# Editing a minibinder against a DUF4411 family protein

Our starting design was a 90-residue minibinder that found no well-defined resting place on its target, a DUF4411 family protein from Actinomycetes.

Target sequence: MYLIDANAFIEASRHYYSFNLAPRYWSWLYEQSVAGTVGSIKAVYDEIADGDDDLSAWVRDNTPEEFWLEEDDDSVAAIIDLATWATGPTRQFTQAAIDEFMASADLRLVAQARALGATVITREVPNAESKKRVKLPDAAAAVGVSCVQPFQAYERLGLRFA

Starting design: MAKFKWRKVLERLEELIEEYREDPDPHTARVVLIALKFLLKHMPKEADDDGDEDEDLESLYNSLKREARRIERFLKREERRERRRRRRRR

Structure prediction before any mutation:
Amino acid sequence: MYLIDANAFIEASRHYYSFNLAPRYWSWLYEQSVAGTVGSIKAVYDEIADGDDDLSAWVRDNTPEEFWLEEDDDSVAAIIDLATWATGPTRQFTQAAIDEFMASADLRLVAQARALGATVITREVPNAESKKRVKLPDAAAAVGVSCVQPFQAYERLGLRFA
Amino acid sequence: MAKFKWRKVLERLEELIEEYREDPDPHTARVVLIALKFLLKHMPKEADDDGDEDEDLESLYNSLKREARRIERFLKREERRERRRRRRRR
């Protein structure tokens, strides 16, 4: 199972697969949502769904409730582990970076992926030297969660435009 | 999820709460606060629909809620102290 981050959704709609030019991406994503092979988290839904653009409408109208995962025991345990890692001495993140990470959908997404044994779809790249921002792939690695770039995930899942 | 195992989360959290109480530290306080807020959101917070639940559940919920409020106040005080130290250095 794969979990898609908020930025991957937003960039898909704004830059890579506009609804007018690449409707096949969105119909394919609908198929994955029904099949349960791609999902995301409630925090990502909350970030996207209150808008008034095409993406906001699509997530409200075209995703089953099961697509938007909510926290459980295992994801809360992972949140605690991620918080301990981020505030610990190993990476020495700035206080601003910790605060931003602890408030973010990224924290909750990685935690949910850990709980499910899922892979995160993200365009972010790791940076072991980053102190002013907690990078999603670095947080994922800290709890044994795999990340994959959108292009590779979509190819693995059979996205084809012809 | 219908089967949230909040008691297991509380068990893991109790060691961090004790560490925080013995030596209050903003980083530990933030970890504890996040876990407390999540626990409070997902545990039964009212006894009205859970009539067969332990009556102590409401007392536990209120105790955890008070702890979260204490930690929030601690973090706000630490934030104000940090702002004042930055102003003096400038």

Nothing here was made or tested; all structures and binding effects were predicted. Each mutant was built on the best design so far, which we'll call the template, and compared with it.

## p.Arg12Trp and p.His27Tyr

We began with aromatic replacements for binder Arg12, in helix 1, and His27, in helix 2. Neither original residue had assignable contacts. In terms of predicted binding, the pair made the binder inferior to the template. The pose remained uncertain, so contacts offered no explanation, and neither edit could be singled out.

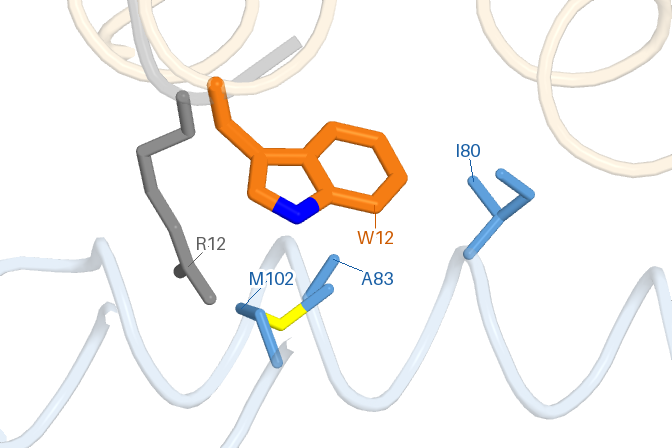
Here p.Arg12Trp appears with target Ile80, Ala83 and Met102 in blue, the old side chain gray and the new orange, with the old binder overlaid on the new pose. Only one of the repeated predictions is pictured each time, with dashes for its possible hydrogen bonds; only those that persist from model to model count as bonds in the text.

## p.Phe38His

Binder Phe38, in helix 2 and likewise without definite partners, became a more polar histidine. This was predicted to make little difference to binding. Trading one ring for another still left the binder unplaced.

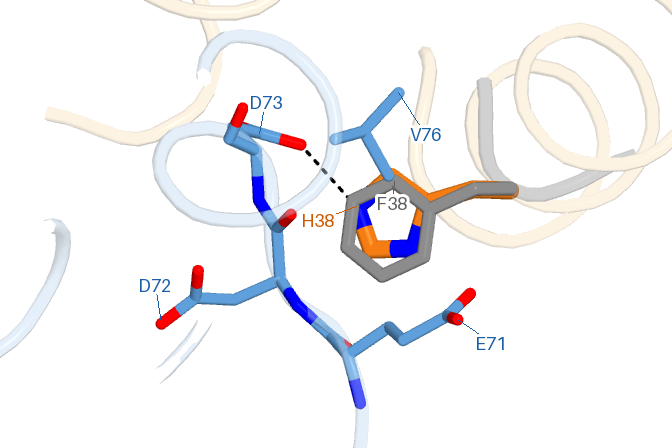
The p.Phe38His edit appears with target Glu71, Asp72, Asp73 and Val76, the old binder overlaid on the new pose.

## p.Phe4Leu and p.Lys5Phe

In the binder's opening loop, Phe4 became leucine and Lys5 phenylalanine; neither had established contacts. The mutant was expected to associate less readily than the template. It had lost a positive charge, but without a reliable pose the cause stayed unclear.

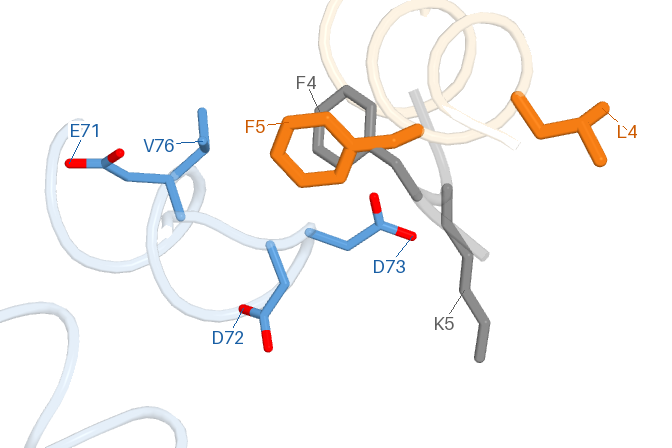
Both p.Phe4Leu and p.Lys5Phe appear with target Glu71, Asp72, Asp73 and Val76.

## p.Ile34Leu and p.Phe38Thr

Back in helix 2, binder Ile34 became leucine and Phe38 threonine, again with no prior contacts to consult. Judged against the template, this mutant's modelled hold was far firmer, and it became the new template.

Now we had a pose. Binder Leu34 nestled against target Ile79 and Met102, while binder Thr38 met target Val76. Leucine's different branching may have suited that hydrophobic patch, and removing a ring may have let the helix approach. The edits arrived together, so the credit belonged to the pair.

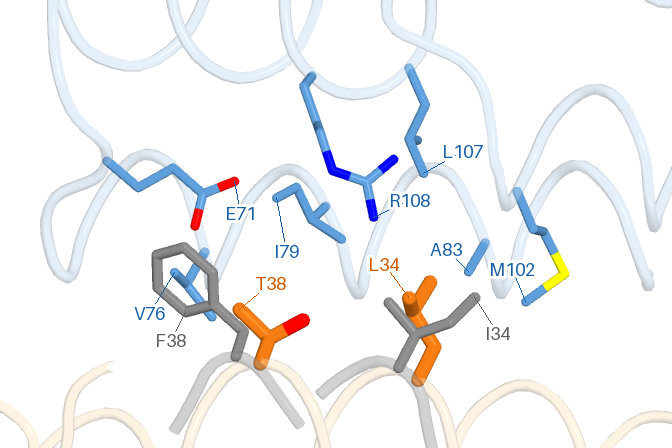
Both p.Ile34Leu and p.Phe38Thr appear with target residues including Val76, Ile79 and Met102.

## p.Leu34Phe

Next, binder Leu34, resting on target Ile79 and Met102, became phenylalanine. Computed binding was essentially unaltered, and leucine stayed. The ring kept both partners and reached target Ala83 and Leu107. However, binder Phe4, Leu16 and His27 lost their packing against target Glu71, Ile80 and Thr87, respectively, perhaps cancelling the local gain.

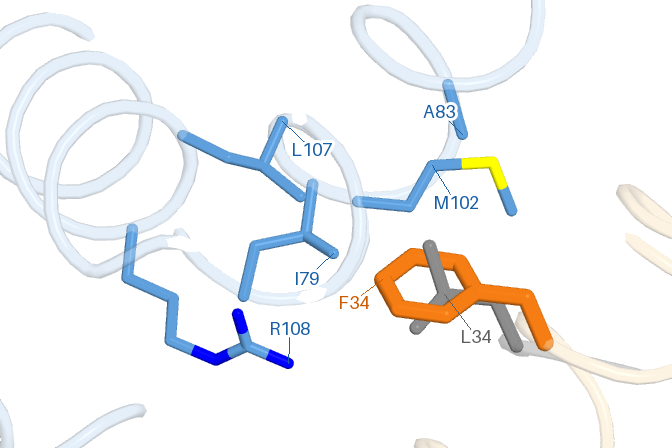
The p.Leu34Phe edit appears with target Ile79, Ala83, Met102, Leu107 and Arg108.

## p.Thr38Tyr

Binder Thr38, which touched target Val76, became tyrosine. For predicted binding, this made the binder far inferior to the template. The defined pose vanished. Recall that designs with phenylalanine or histidine here also lacked one: this spot probably had little room for a ring.

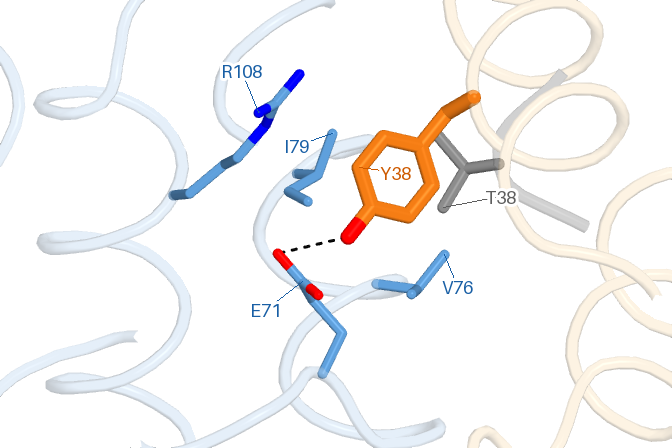
The p.Thr38Tyr edit appears with target Glu71, Val76, Ile79 and Arg108.

## p.Lys5Val and p.Leu34Tyr

Binder Lys5, against target Asp73, became valine, and binder Leu34, against target Ile79 and Met102, became tyrosine. Together they were predicted to impair binding severely, and no dependable pose remained. Since phenylalanine had been tolerated at position 34, burying tyrosine's hydroxyl was one suspect; removing a lysine beside an acidic residue was another.

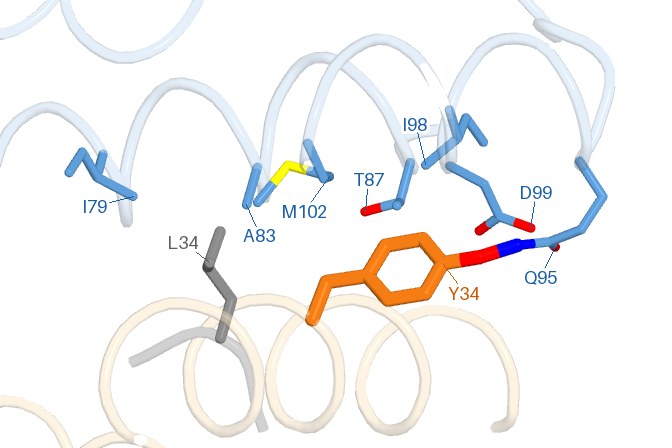
The p.Leu34Tyr edit appears with target residues including Ile79, Ala83 and Met102.

## p.Val31Trp

Binder Val31, in helix 2, lay against target Ala83 and Thr87 before becoming tryptophan. The mutant was expected to associate far less readily than the template. Its placement became uncertain, plausibly because the large indole could not fit where the helices met.

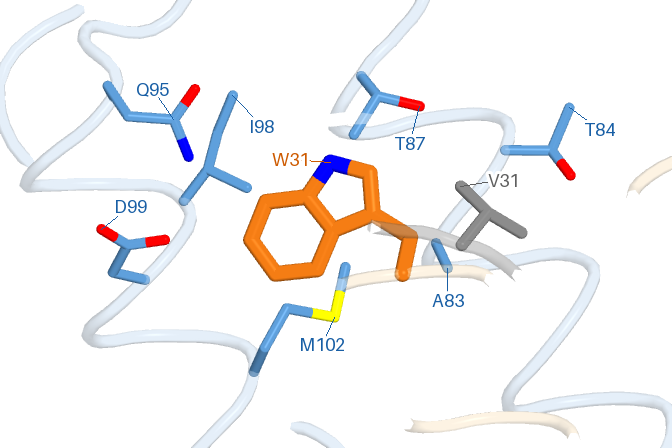
The p.Val31Trp edit appears with target residues including Ala83, Thr84 and Thr87.

## p.Arg30Lys

Next door, binder Arg30, which touched target Gln95 and formed a salt bridge with target Asp99, became lysine. Compared with the template's, the mutant's predicted grip was firmer, and the edit was carried forward.

Lysine kept the bridge, hydrogen-bonded to target Gln95 and leaned on target Met102. Binder His27 gained a hydrogen bond to the backbone of target Thr87, although binder Lys8 lost its bridge to target Asp73, and binder Leu16 left target Ile80. The slimmer cation may have let this end of the helix settle better.

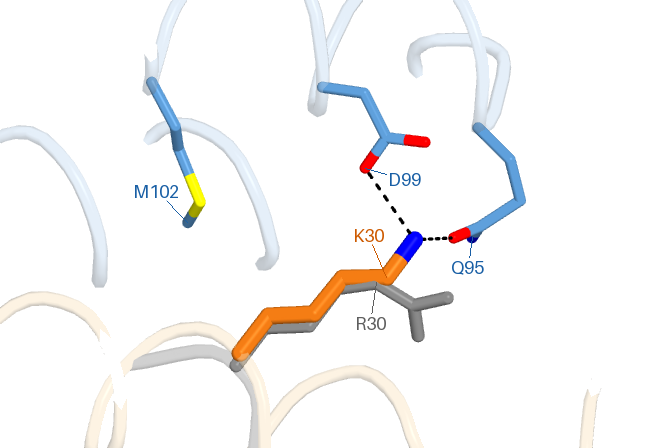
The p.Arg30Lys edit appears with target Gln95, Asp99 and Met102.

## p.Lys5Arg

In the loop, binder Lys5, still touching target Asp73, became arginine. Modelling returned practically unchanged binding, so the template stood. Arginine kept that contact and added salt bridges to target Asp73 and Asp74. On a flexible loop, such bridges may only repay the cost of shedding water and mobility.

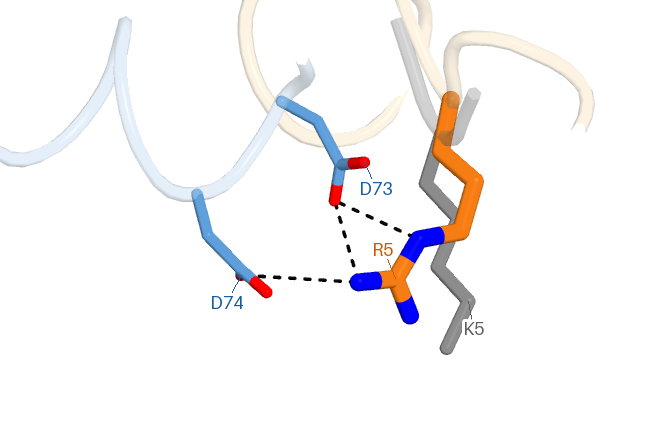
The p.Lys5Arg edit appears with target Asp73 and Asp74.

## p.Lys3Thr

Binder Lys3, a loop residue that only grazed target Asp73, became threonine. In predicted binding, the mutant was on par with the template and was not kept. Threonine's contact was equally faint, suggesting that this position contributed little.

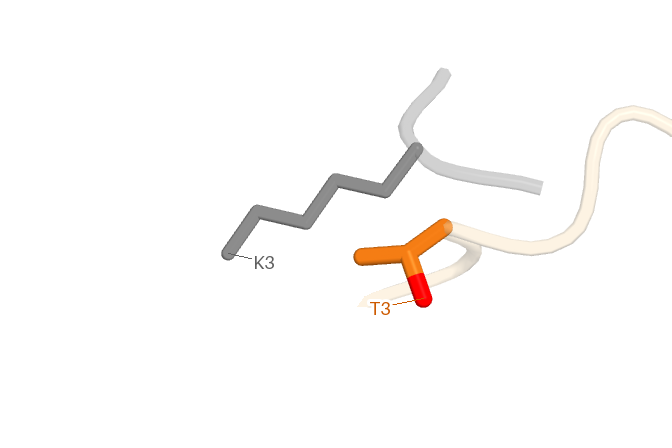
The p.Lys3Thr edit appears with no target residue near enough to draw.

## p.Val31His

We returned to binder Val31, seated against target Ala83 and Thr87, which now became histidine. This was computed to weaken binding greatly. As with tryptophan, no clear pose survived, suggesting that even a modest, polar ring was a poor match for this space.

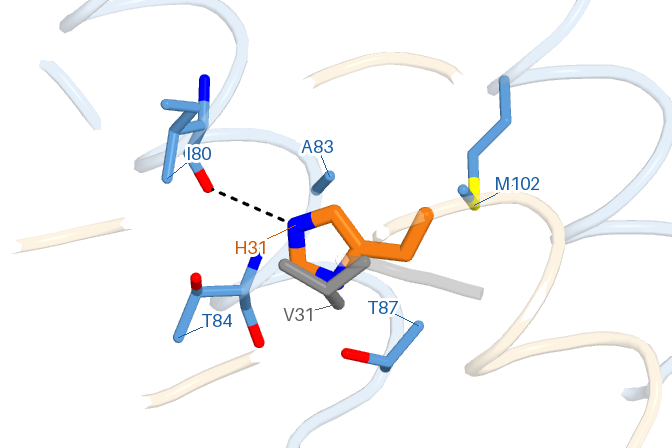
The p.Val31His edit appears with target Ile80, Ala83, Thr84, Thr87 and Met102.

## p.Ala35Leu

One turn along helix 2, binder Ala35, which touched target Ile80, became leucine. This mutant was predicted to associate much less readily than the template. It could no longer be placed reliably. Both side chains were nonpolar, so crowding seemed the likeliest cause.

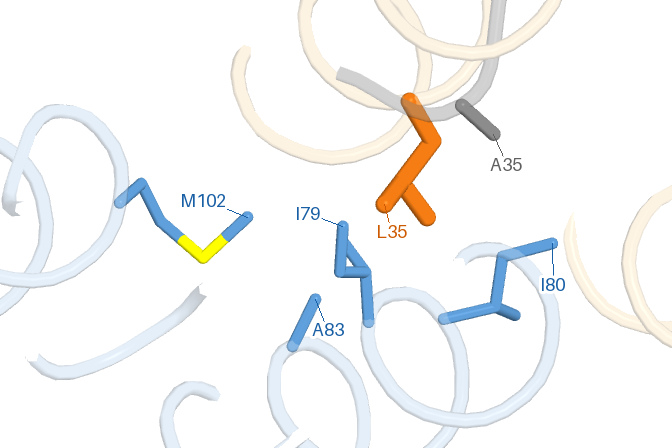
The p.Ala35Leu edit appears with target Ile79, Ile80, Ala83 and Met102.

## p.Val9Pro

Early in helix 1, binder Val9, lying against target Asp73 and Val76, became proline. Set beside the template, the mutant had a firmer computed hold and took its place.

Proline kept both partners and added target Ala77. The loop's contacts shifted too: binder Trp6 engaged target Asp72, Asp73 and Val76, while binder Phe4 released both aspartates and binder Lys5 released target Asp73. Proline often breaks helices but can suit their first turn, and here its rigidity may have redirected the loop.

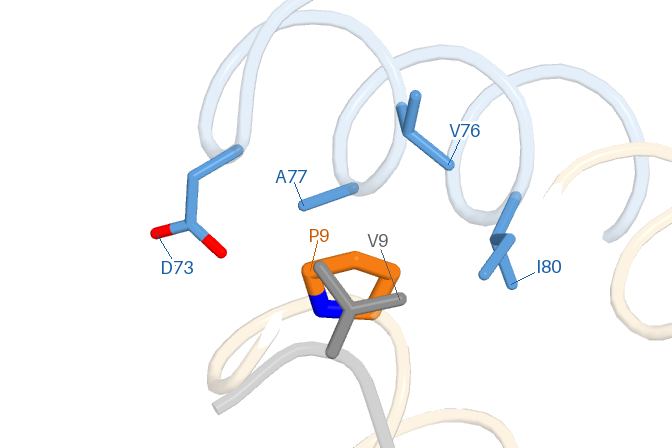
The p.Val9Pro edit appears with target Asp73, Val76, Ala77 and Ile80.

## p.Lys41Phe

Binder Lys41, in helix 2, formed a salt bridge with target Glu71 before becoming phenylalanine. The prediction showed roughly unaltered binding, and lysine stayed. The ring found no lasting partner, while binder Thr38 gained a hydrogen bond to target Arg108. Perhaps that compensated, or perhaps the bridge was worth little.

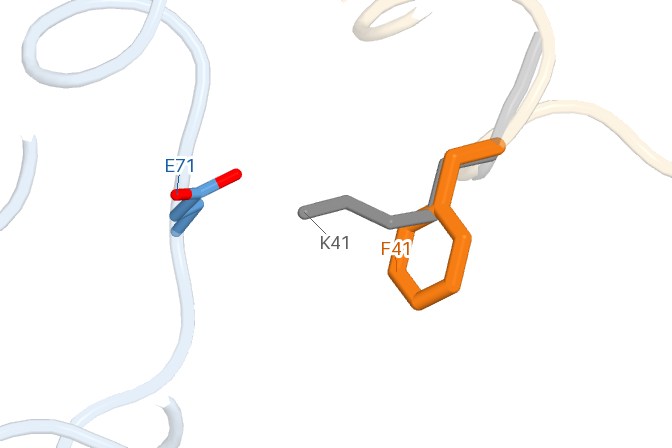
The p.Lys41Phe edit appears with target Glu71.

## The design with p.Val9Pro, p.Arg30Lys, p.Ile34Leu and p.Phe38Thr

The best design carried these four edits, had a confidently modelled interface, and was predicted to bind far better than the start.

Final sequence: MAKFKWRKPLERLEELIEEYREDPDPHTAKVVLLALKTLLKHMPKEADDDGDEDEDLESLYNSLKREARRIERFLKREERRERRRRRRRR

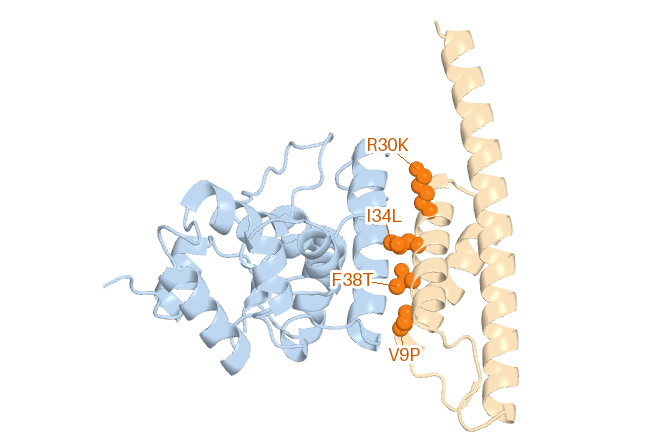
The whole final complex shows the target in pale blue, the binder in pale orange and the changed side chains as orange spheres.

So what did this target want? The predictions favored a close fit along its helix, from Val76 to Thr87, with polar contacts around the edges. At one end, binder Trp6 and Pro9 covered target Asp73 and Val76, the backbones of binder Arg7 and Lys8 hydrogen-bonded to target Asp73, and binder His42 bonded to target Glu71. Binder Arg12 lay across target Ala77 and Ile80 and paired with target Asp81, though close to the like charge of target Arg114. At the other end, binder His27 bonded to target Thr87 and Gln95. Most of these positions were never varied alone.

Where the binder was varied, the predictions favored proline at 9, lysine over arginine at 30, compact side chains at 31, 35 and 38, and a hydrophobic leucine or phenylalanine at 34. They were indifferent to the single edits at 3, 5 and 41. Above all, they favored keeping bulk away from positions 31, 35 and 38, where helix 2 met the target.